The surface covered by this minibinder belongs to a MORN repeat variant from Salegentibacter. It is built largely from strands rich in leucine and tyrosine, with lysines and arginines around them and the end of a helix alongside. The binder, 75 residues long, meets it with a sheet of four strands and the adjoining loops.

Target sequence: MKPRHFFISLLLLFLFNNPIYAQVIREKNKYGEEIYFVEGNVLKQKNKHGDALFYRDNNKIKLKDKYGESLYYLDGSTVKLKNKYGNRLYEFDGYHIRYRDKYGPKIWVLDGKVLKRKDKYGEPVYYFEGIPDRWVLVALLDLT

Starting binder: MASLEEYVRALLSGRSPIAAEELREAAESQPARELATVRLSDGTEVYIYASPSKKIKFYAADGSMITLRAEELRQ

Folding the sequences together gives this model.
């Protein structure tokens, strides 16, 4: 294999394997209006030009940007208020989100690309073009 | 009250044991925390919570939820 063709093939591979993270979020189902947009660590109103609503800073979910107030803390599967010492608010239990802990009432379930109320038979709330990260689900819980 | 929506409507009209002004004050001036648990007429529990984003959230055990901003609680 000639060195020049090899480098070109590797460059294309790296380009395909390192996409800029972006995700459209729609109301209810795949035909719904685009209502939020995730780009990197930012959840935005409507689309990529929209106002920043939340910023993910490692395990913290902040208001708007990296200088914003810390609102939630992701401690493993547990969502806490403000920081790691805060009261627990939600618990991720597989594809379910429960209030407080793993014995709490089911709030949402992620069923494929659709976030639904309570369980898989519930009313659809959001549709994701992609697989949503947990911090996005917490931010959406704040907005909903 | 038969539903979360009916409960919140009653609260906003002044027909709730918990005064809307108390919830507004909790949303604006107090740390984010759980405020109360109430029961709908069908036995469904509703959890009332002040969020760190200056909102009051209502979670019913049937999976329904409502969010009110502090301004929506002004009477």
């Amino acid at each position: 294999m000639k060195p020049r063709h090899f480098f070109i093939s590797l460059l294309l591979l790296f380009l395909f394997n390192n996409p800029i993270y972006a995700q459209v979020i729609r109301e209810k189902n795949k035909y719904g209006e685009e209502i939020y947009f995730v780009e990197g660590n930012v959840l935005k109103q409507k689309n990529k030009h929209g106002d920043a609503l939340f910023y993910r800073d490692n395990n913290k979910i902040k208001l708007k940007d990296k200088y914003g107030e810390s609102l939630y803390y992701l401690d493993g599967s547990t969502v806490k208020l403000k920081n790691k010492y805060g009261n627990r608010l939600y618990e991720f239990d597989g594809y379910h989100i429960r209030y407080r802990d793993k014995y709490g009432p089911k709030i949402w379930v992620l069923d494929g690309k659709v976030l639904k109320r309570k369980d898989k038979y519930g009313e659809p709330v959001y549709y994701f073009e992609g697989i949503p990260d947990r911090w996005v689900l917490v931010a959406l819980l704040d907005l909903t | 009250m038969a539903s979360l929506e009916e409960y919140v409507r009653a609260l906003l009209s002044g027909r709730s044991p918990i005064a809307a002004e108390e919830l507004r004050e909790a949303a604006e001036s107090q740390p984010a925390r759980e405020l109360a648990t109430v029961r709908l007429s069908d036995g469904t529990e509703v959890y009332i919570y002040a969020s760190p984003s200056k909102k009051i959230k209502f979670y019913a055990a049937d999976g329904s939820m409502i969010t009110l901003r502090a301004e929506e609680l002004r009477q």

All structures and effects on binding here are computed, not measured, and may be mistaken. Each trial makes one or more replacements in the best design so far, called the reference, and is compared with it.

## Trial 1: position 62

In silico, p.Asp62Leu should lower affinity for the target. The binder's Asp62 sits in a loop and only grazes target Lys118, and with leucine there the binder cannot be placed reliably. Losing a negative charge near a lysine may matter, but so light a contact explains little. Asp62 stays.

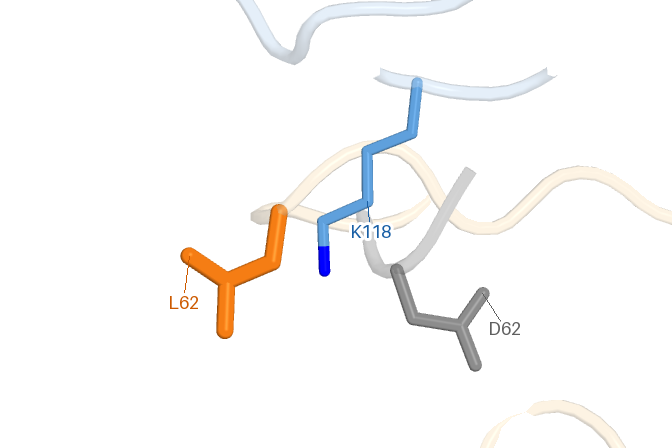
The p.Asp62Leu site near target Lys118, with the old side chain gray, the new one orange and target residues blue. Only one of the repeated predictions is pictured each time, with dashes for its possible hydrogen bonds; some don't hold up in repeat predictions, and the text doesn't count them.

## Trial 2: positions 32, 34 and 47

In terms of predicted binding, p.Ala32Pro + p.Glu34Pro + p.Tyr47Trp is a long step backward. In the reference, Ala32 rests on target Leu81, Tyr47 lies against target Tyr99 and Pro105, and Glu34 hydrogen-bonds to target Tyr99 and pairs with Arg100. The variant has no dependable binding mode. Proline at 34 is a natural suspect, since it removes the carboxylate and fits poorly in a strand, but it is not tested alone. The set is dropped.

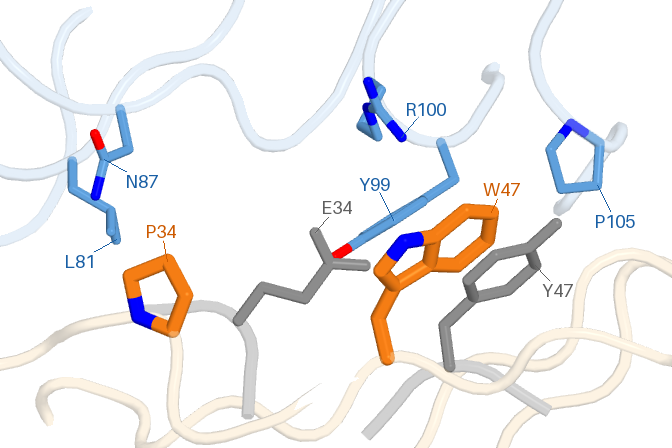
The p.Tyr47Trp and p.Glu34Pro sites with target Leu81, Asn87, Tyr99, Arg100 and Pro105.

## Trial 3: position 63

Consider p.Gly63Asp, which tends to worsen modelled binding. Gly63, on the binder's fourth strand, brushes target Lys106, Ile107, Arg117 and Lys118. Aspartate might seem suited to such basic neighbors, yet the placement becomes uncertain. Perhaps there is no room for a side chain, or the backbone needs a conformation that favors glycine. Gly63 is retained.

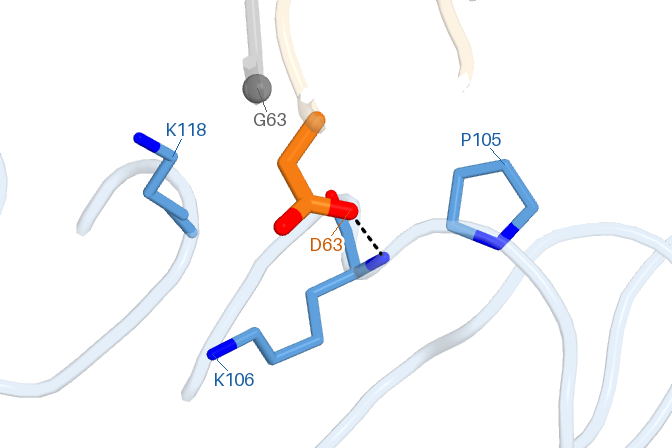
The p.Gly63Asp site with target Pro105, Lys106 and Lys118.

## Trial 4: position 64

In silico, p.Ser64Asp should raise affinity. One step along the same strand, Ser64 makes only glancing contact with target Arg117, whereas aspartate forms a salt bridge with target Lys118. Charge complementarity probably accounts for the gain, which comes even though the binder's Tyr47 slips off target Pro105. This becomes the reference.

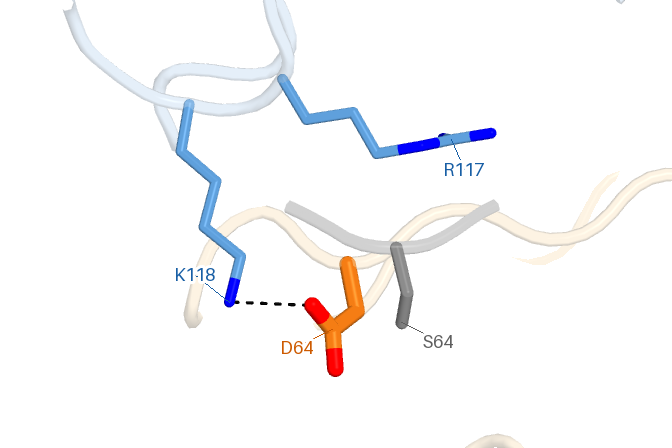
The p.Ser64Asp site with target Arg117 and Lys118.

## Trial 5: position 53

For binding, p.Ser53Gly is a predicted step backward. Ser53, in the loop between the binder's second and third strands, hydrogen-bonds to Asp142 on the target helix. Glycine holds no lasting contact. The missing hydroxyl is the simplest explanation, and a floppier loop may add to the cost. Serine stays.

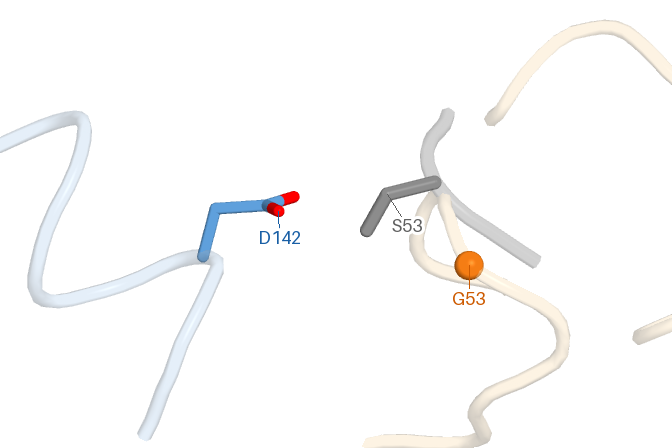
The p.Ser53Gly site beside target Asp142.

## Trial 6: position 52

Consider p.Pro52Leu, which is expected to worsen binding greatly. Pro52, in the same loop, nestles against target Leu71, Tyr72 and Leu81. Leucine matches the hydrophobic character of that patch, but the model no longer settles on a binding mode. The likely trouble is size, with a longer, branched side chain crowding a snug site. It is rejected.

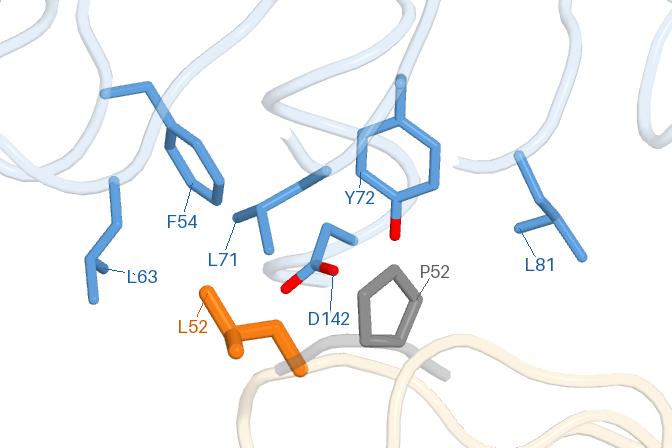
The p.Pro52Leu site with target Phe54, Leu63, Leu71, Tyr72, Leu81 and Asp142.

## Trial 7: position 32

In silico, p.Ala32Val should weaken binding. This loop residue touches target Leu81 whether it is alanine or valine. The difference appears at the binder's Tyr49, which leaves Leu81 and hydrogen-bonds to target Tyr90. Valine's branching may disturb the neighboring packing without offering anything in return. The reference is unchanged.

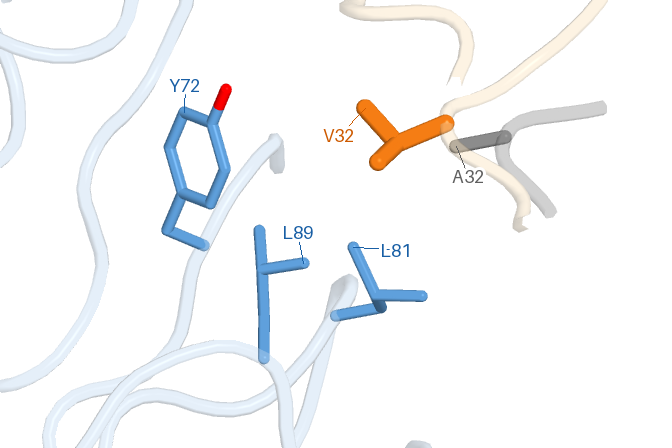
The p.Ala32Val site with target Tyr72, Leu81 and Leu89.

## Trial 8: positions 32, 34, 49 and 65

In terms of computed binding, p.Ala32Leu + p.Glu34Thr + p.Tyr49Phe + p.Met65Leu is a step down. The binder docks differently, and none of the new residues holds a steady contact. Gone are Ala32 on target Leu81, Glu34's polar links to target Tyr99 and Arg100, Tyr49 on target Leu81 and Leu89, and Met65 on target Ile107, Trp108 and Leu141. With the whole arrangement altered, no single replacement can be blamed, and none is kept.

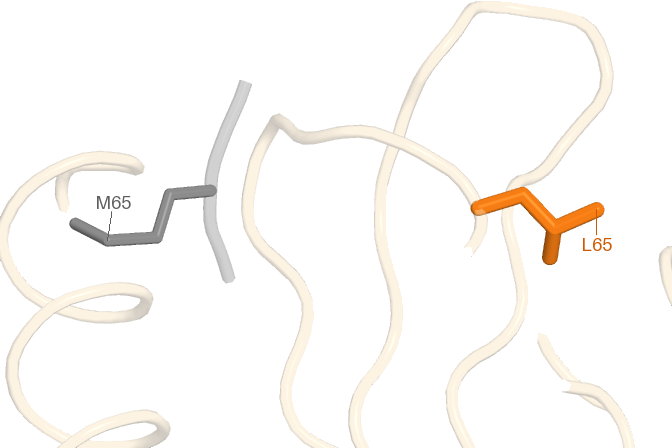
The p.Met65Leu site with the old binder laid onto the new pose, where no target residue is near enough to draw.

## Trial 9: position 47

Consider p.Tyr47Trp, which improves predicted binding by a wide margin. On the second strand, Tyr47 now contacts only target Tyr99, while tryptophan spans both Tyr99 and Pro105. The binder's Ala32 also gains contact with target Lys82, and its Tyr59 with target Leu89. The broader ring plausibly helps seat the sheet in this design. Tryptophan is carried forward, and its showing here suggests that it was not, by itself, the problem in trial 2.

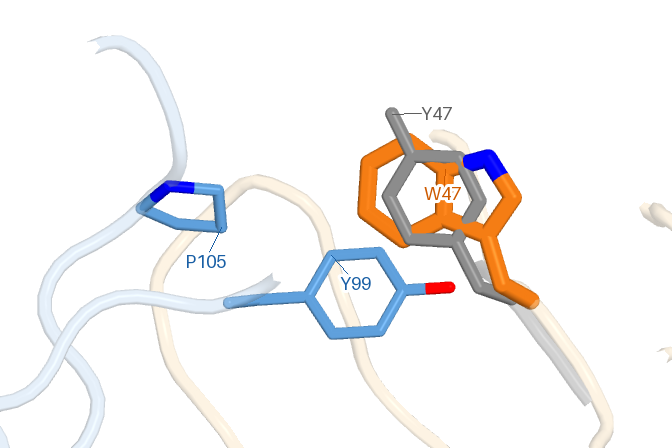
The p.Tyr47Trp site with target Tyr99 and Pro105.

## Trial 10: positions 31, 32, 52 and 65

In silico, p.Pro31Tyr + p.Ala32Pro + p.Pro52Ala + p.Met65Gln should increase affinity. Where Pro31 had no stable partner, tyrosine lies against target Lys82 and hydrogen-bonds to it. Pro32 trades Lys82 for target Leu71 and Tyr72, taking over part of the patch that Pro52 covered. The small Ala52 keeps target Leu71 and hydrogen-bonds through its backbone to target Asp142. Gln65 exchanges methionine's packing on target Ile107, Trp108 and Leu141 for hydrogen bonds to Arg117 and the Ile107 backbone.

Elsewhere, Glu34 regains its hydrogen bond to target Tyr99, and Tyr49 engages target Tyr72. Lys55 loses its salt bridge to target Asp142, and Tyr59 leaves target Leu89. The credit belongs to the set, which enters the reference whole.

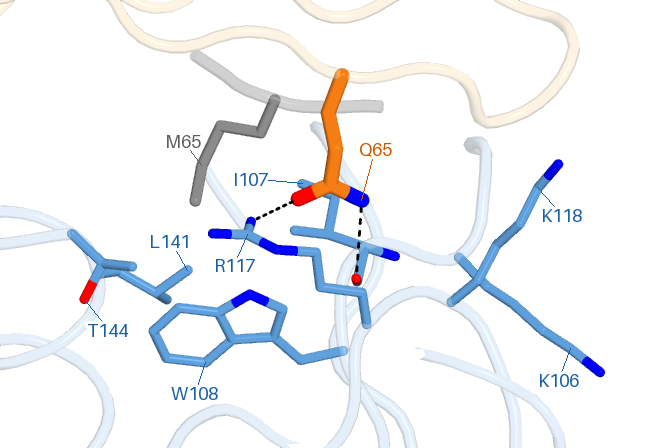
The p.Met65Gln site with target Lys106, Ile107, Trp108, Arg117, Lys118, Leu141 and Thr144.

## Trial 11: position 31

For predicted binding, p.Tyr31Gln is neither a gain nor a loss. Glutamine gives up the ring's packing on target Lys82 but hydrogen-bonds to both Lys82 and target Glu69. The exchange seems roughly even, suggesting that this charged edge does not require an aromatic partner. Tyr31 remains.

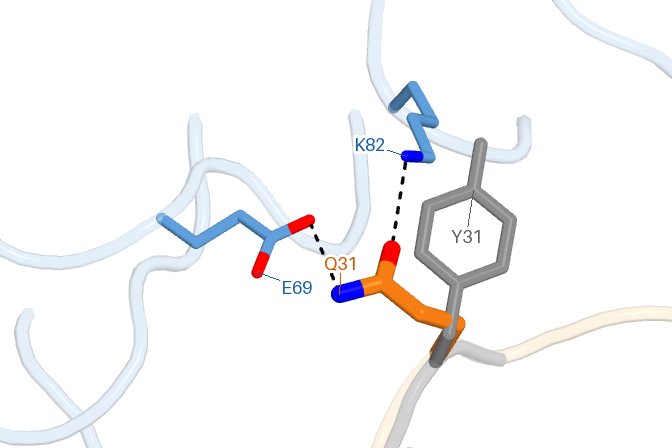
The p.Tyr31Gln site with target Glu69 and Lys82.

## Trial 12: positions 34, 49, 51 and 57

Consider p.Glu34Asp + p.Tyr49Leu + p.Ser51Asn + p.Lys57Asn, which worsens modelled binding sharply. The shorter Asp34 still pairs with target Arg100 but no longer reaches Tyr99. Leu49 keeps target Leu89 and adds Tyr99, while losing Tyr72. Asn51 contacts target Asp142 just as serine did. Asn57 holds the backbone of target Thr144 but lets go of Leu141 and Asp142.

The binder's Ser53 and Gln65 also lose hydrogen bonds to the backbones of target Asp142 and Ile107, respectively. The thinned polar network is a plausible cause, though the blame cannot be apportioned. The set is discarded.

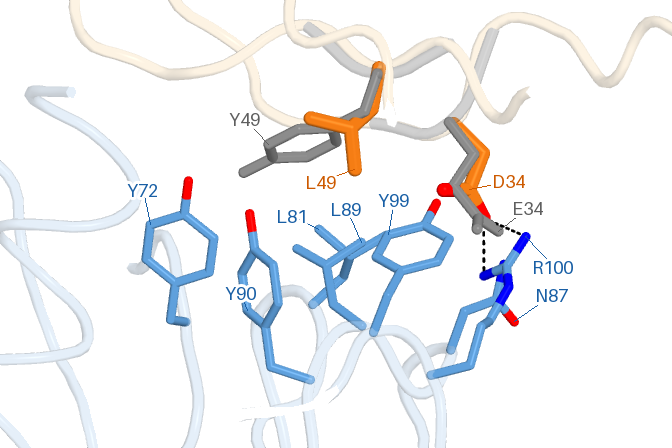
The p.Glu34Asp and p.Tyr49Leu sites with target Tyr72, Leu81, Asn87, Leu89, Tyr90, Tyr99 and Arg100.

## Trial 13: position 53

In silico, p.Ser53Leu should lower affinity substantially. Ser53 by now hydrogen-bonds to both the side chain and backbone of target Asp142, and sits against Leu143. Leucine packs on target Phe54 and Leu143, and the binder's Pro32 picks up target Leu81, but only the main-chain link from residue 53 to Asp142 survives. Taken with the glycine result, this suggests that the hydroxyl is worth more than extra hydrophobic contact. Serine stays.

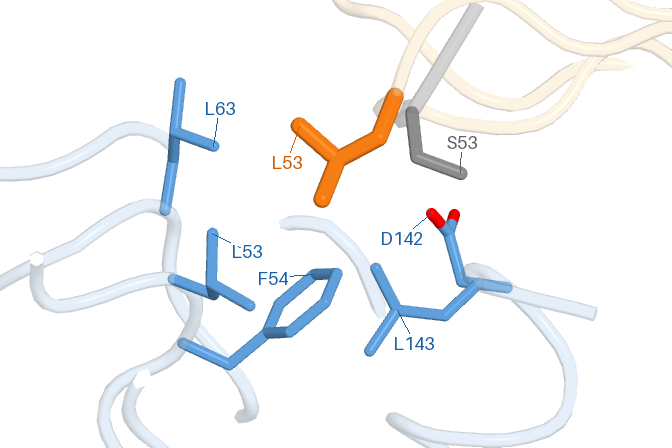
The p.Ser53Leu site with target Leu53, Phe54, Leu63, Asp142 and Leu143.

## Trial 14: positions 29, 49 and 61

In terms of predicted binding, p.Ser29Ala + p.Tyr49Val + p.Ala61Ser is an improvement. Residue 29, in the binder's second helix, has no steady target contact either way, and loop residue 61 only skims target Pro105. Val49 gives up target Tyr72, keeps Leu89 and adds Tyr99. Around it, Tyr31 gains packing on target Glu69, Pro32 on Leu81 and Glu34 on Leu89, while Ser53 loses its hydrogen bond to the target Asp142 backbone.

A smaller residue at 49 may let its neighbors settle closer. However, valine is not tested alone, and leucine touched the same partners in the losing set of trial 12. All three replacements are carried forward.

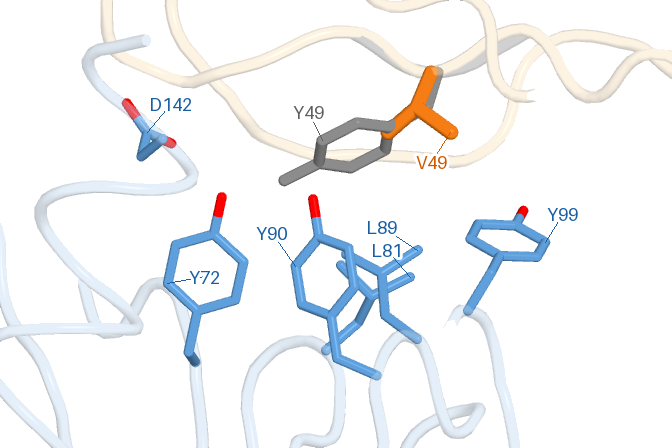
The p.Tyr49Val site with target Tyr72, Leu81, Leu89, Tyr90, Tyr99 and Asp142.

## Trial 15: positions 32, 55 and 59

Consider p.Pro32Glu + p.Lys55Asn + p.Tyr59Gln, which is expected to weaken binding severely. In the reference, Pro32 covers target Leu71, Tyr72 and Leu81, and Lys55 bonds to the backbone of target Leu143. Tyr59, on the third strand, hydrogen-bonds to target Tyr90 and packs among Tyr90, Tyr99 and Ile107. The variant cannot be positioned with confidence. A charge facing a hydrophobic patch, a shortened donor and a lost ring could each contribute. None is kept.

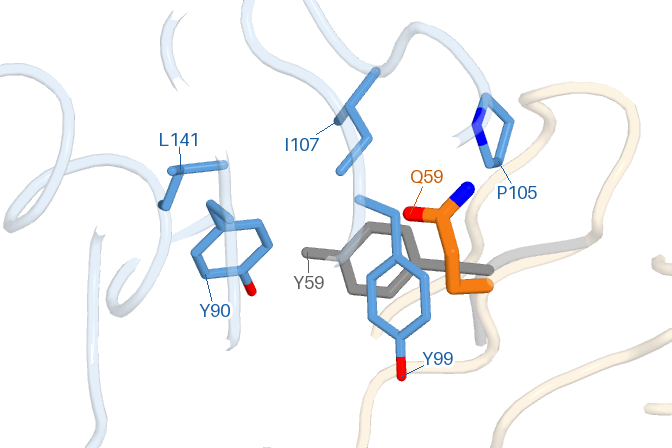
The p.Tyr59Gln site with target Tyr90, Tyr99, Pro105, Ile107 and Leu141.

## Trial 16: positions 55, 57, 59 and 64

In silico, p.Lys55Met + p.Lys57Leu + p.Tyr59Phe + p.Asp64Ser should cut affinity sharply, and no reliable complex emerges. Methionine and leucine cannot replace the lysines' hydrogen bonds to the backbone of target Leu141, Leu143 and Thr144. Phenylalanine keeps the ring at 59 but lacks a hydroxyl for target Tyr90. Asp64 has no steady contact in the current reference, so the stripped third strand is the likelier cause. The reference stands.

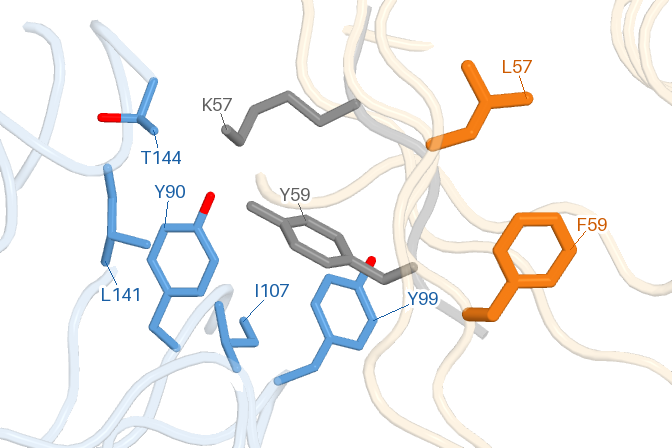
The p.Tyr59Phe and p.Lys57Leu sites, with the variant laid onto the earlier design's pose beside target Tyr90, Tyr99, Ile107, Leu141 and Thr144.

## Trial 17: position 47

For computed binding, p.Trp47Tyr is level with the reference. Tyrosine now covers both target Tyr99 and Pro105, as tryptophan does, and the binder's Gln65 adds packing on target Arg117. Tryptophan's advantage in trial 9 thus appears to depend on context, since the tyrosine it replaced there was missing Pro105. Trp47 is retained.

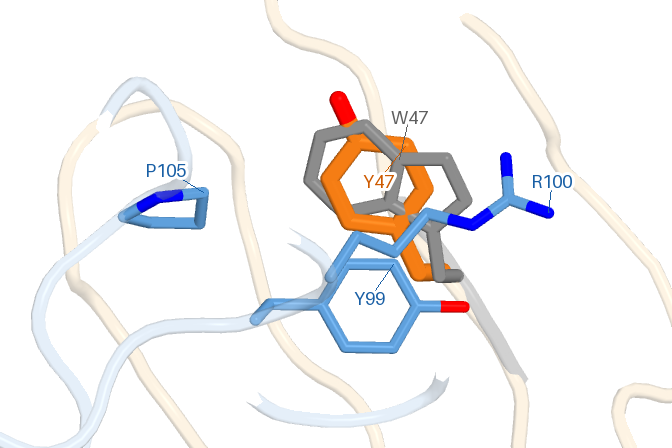
The p.Trp47Tyr site with target Tyr99, Arg100 and Pro105.

## Trial 18: position 51

Consider p.Ser51Asn, which tends to leave predicted binding alone. At the end of the second strand, either residue lies against target Asp142 and hydrogen-bonds to its backbone. Lys55 gains contact with target Thr144, while Thr67 loses its hydrogen bond there and Pro32 and Glu34 lose packing on target Leu81 and Leu89. Asparagine seems an adequate substitute, and an unlikely sole culprit in trial 12. Ser51 stays.

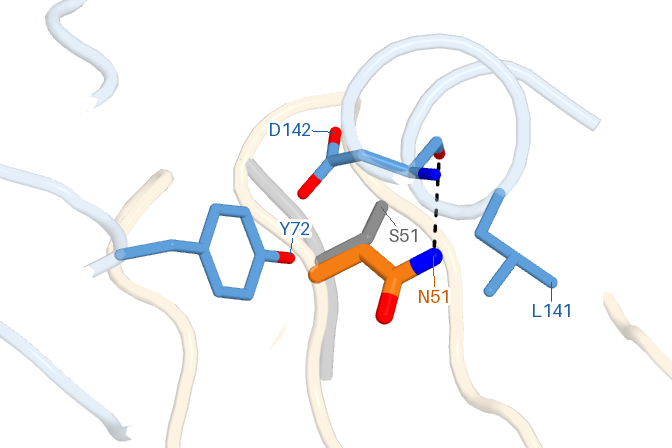
The p.Ser51Asn site with target Tyr72, Leu141 and Asp142.

## The best design and what the target wants

The best design comes from trial 14. It has a confidently modelled interface and is predicted to bind far better than the start, from which it differs by p.Ser29Ala + p.Pro31Tyr + p.Ala32Pro + p.Tyr47Trp + p.Tyr49Val + p.Pro52Ala + p.Ala61Ser + p.Ser64Asp + p.Met65Gln.

Final binder: MASLEEYVRALLSGRSPIAAEELREAAEAQYPRELATVRLSDGTEVWIVASASKKIKFYASDGDQITLRAEELRQ

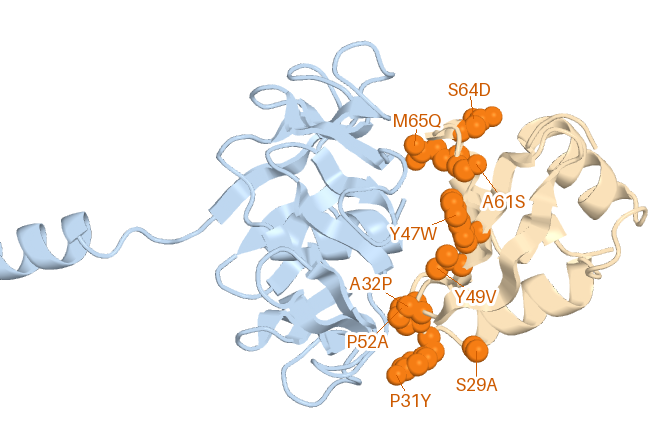
The final complex, with the target pale blue, the binder pale orange and side chains that differ from the start as orange spheres.

Against the target's hydrophobic strands, the predictions favor compact residues and well-placed rings. The binder's Pro32 and Ala52 share the patch formed by target Leu71, Tyr72 and Leu81, and Val49 meets target Leu89 and Tyr99. An aromatic at 47 spans target Tyr99 and Pro105, while Tyr59 offers both packing and a hydrogen bond to target Tyr90.

At the end of the target helix, from Leu141 to Thr144, they favor hydrogen bonding: serine or asparagine at binder position 51, serine at 53, lysines at 55 and 57, and threonine at 67. Around the rim, Glu34 suits target Tyr99 and Arg100, Gln65 suits target Ile107 and Arg117, and position 31 accepts tyrosine or glutamine. Asp64 helps when introduced, although its salt bridge does not persist.

Single replacements argue against valine at 32, leucine at 52 or 62, aspartate at 63, and losing the hydroxyl at 53. With less certainty, the combined trials warn against proline or a shorter side chain at 34, a charge at 32, and removing the hydrogen-bond donors at 55, 57 and 59.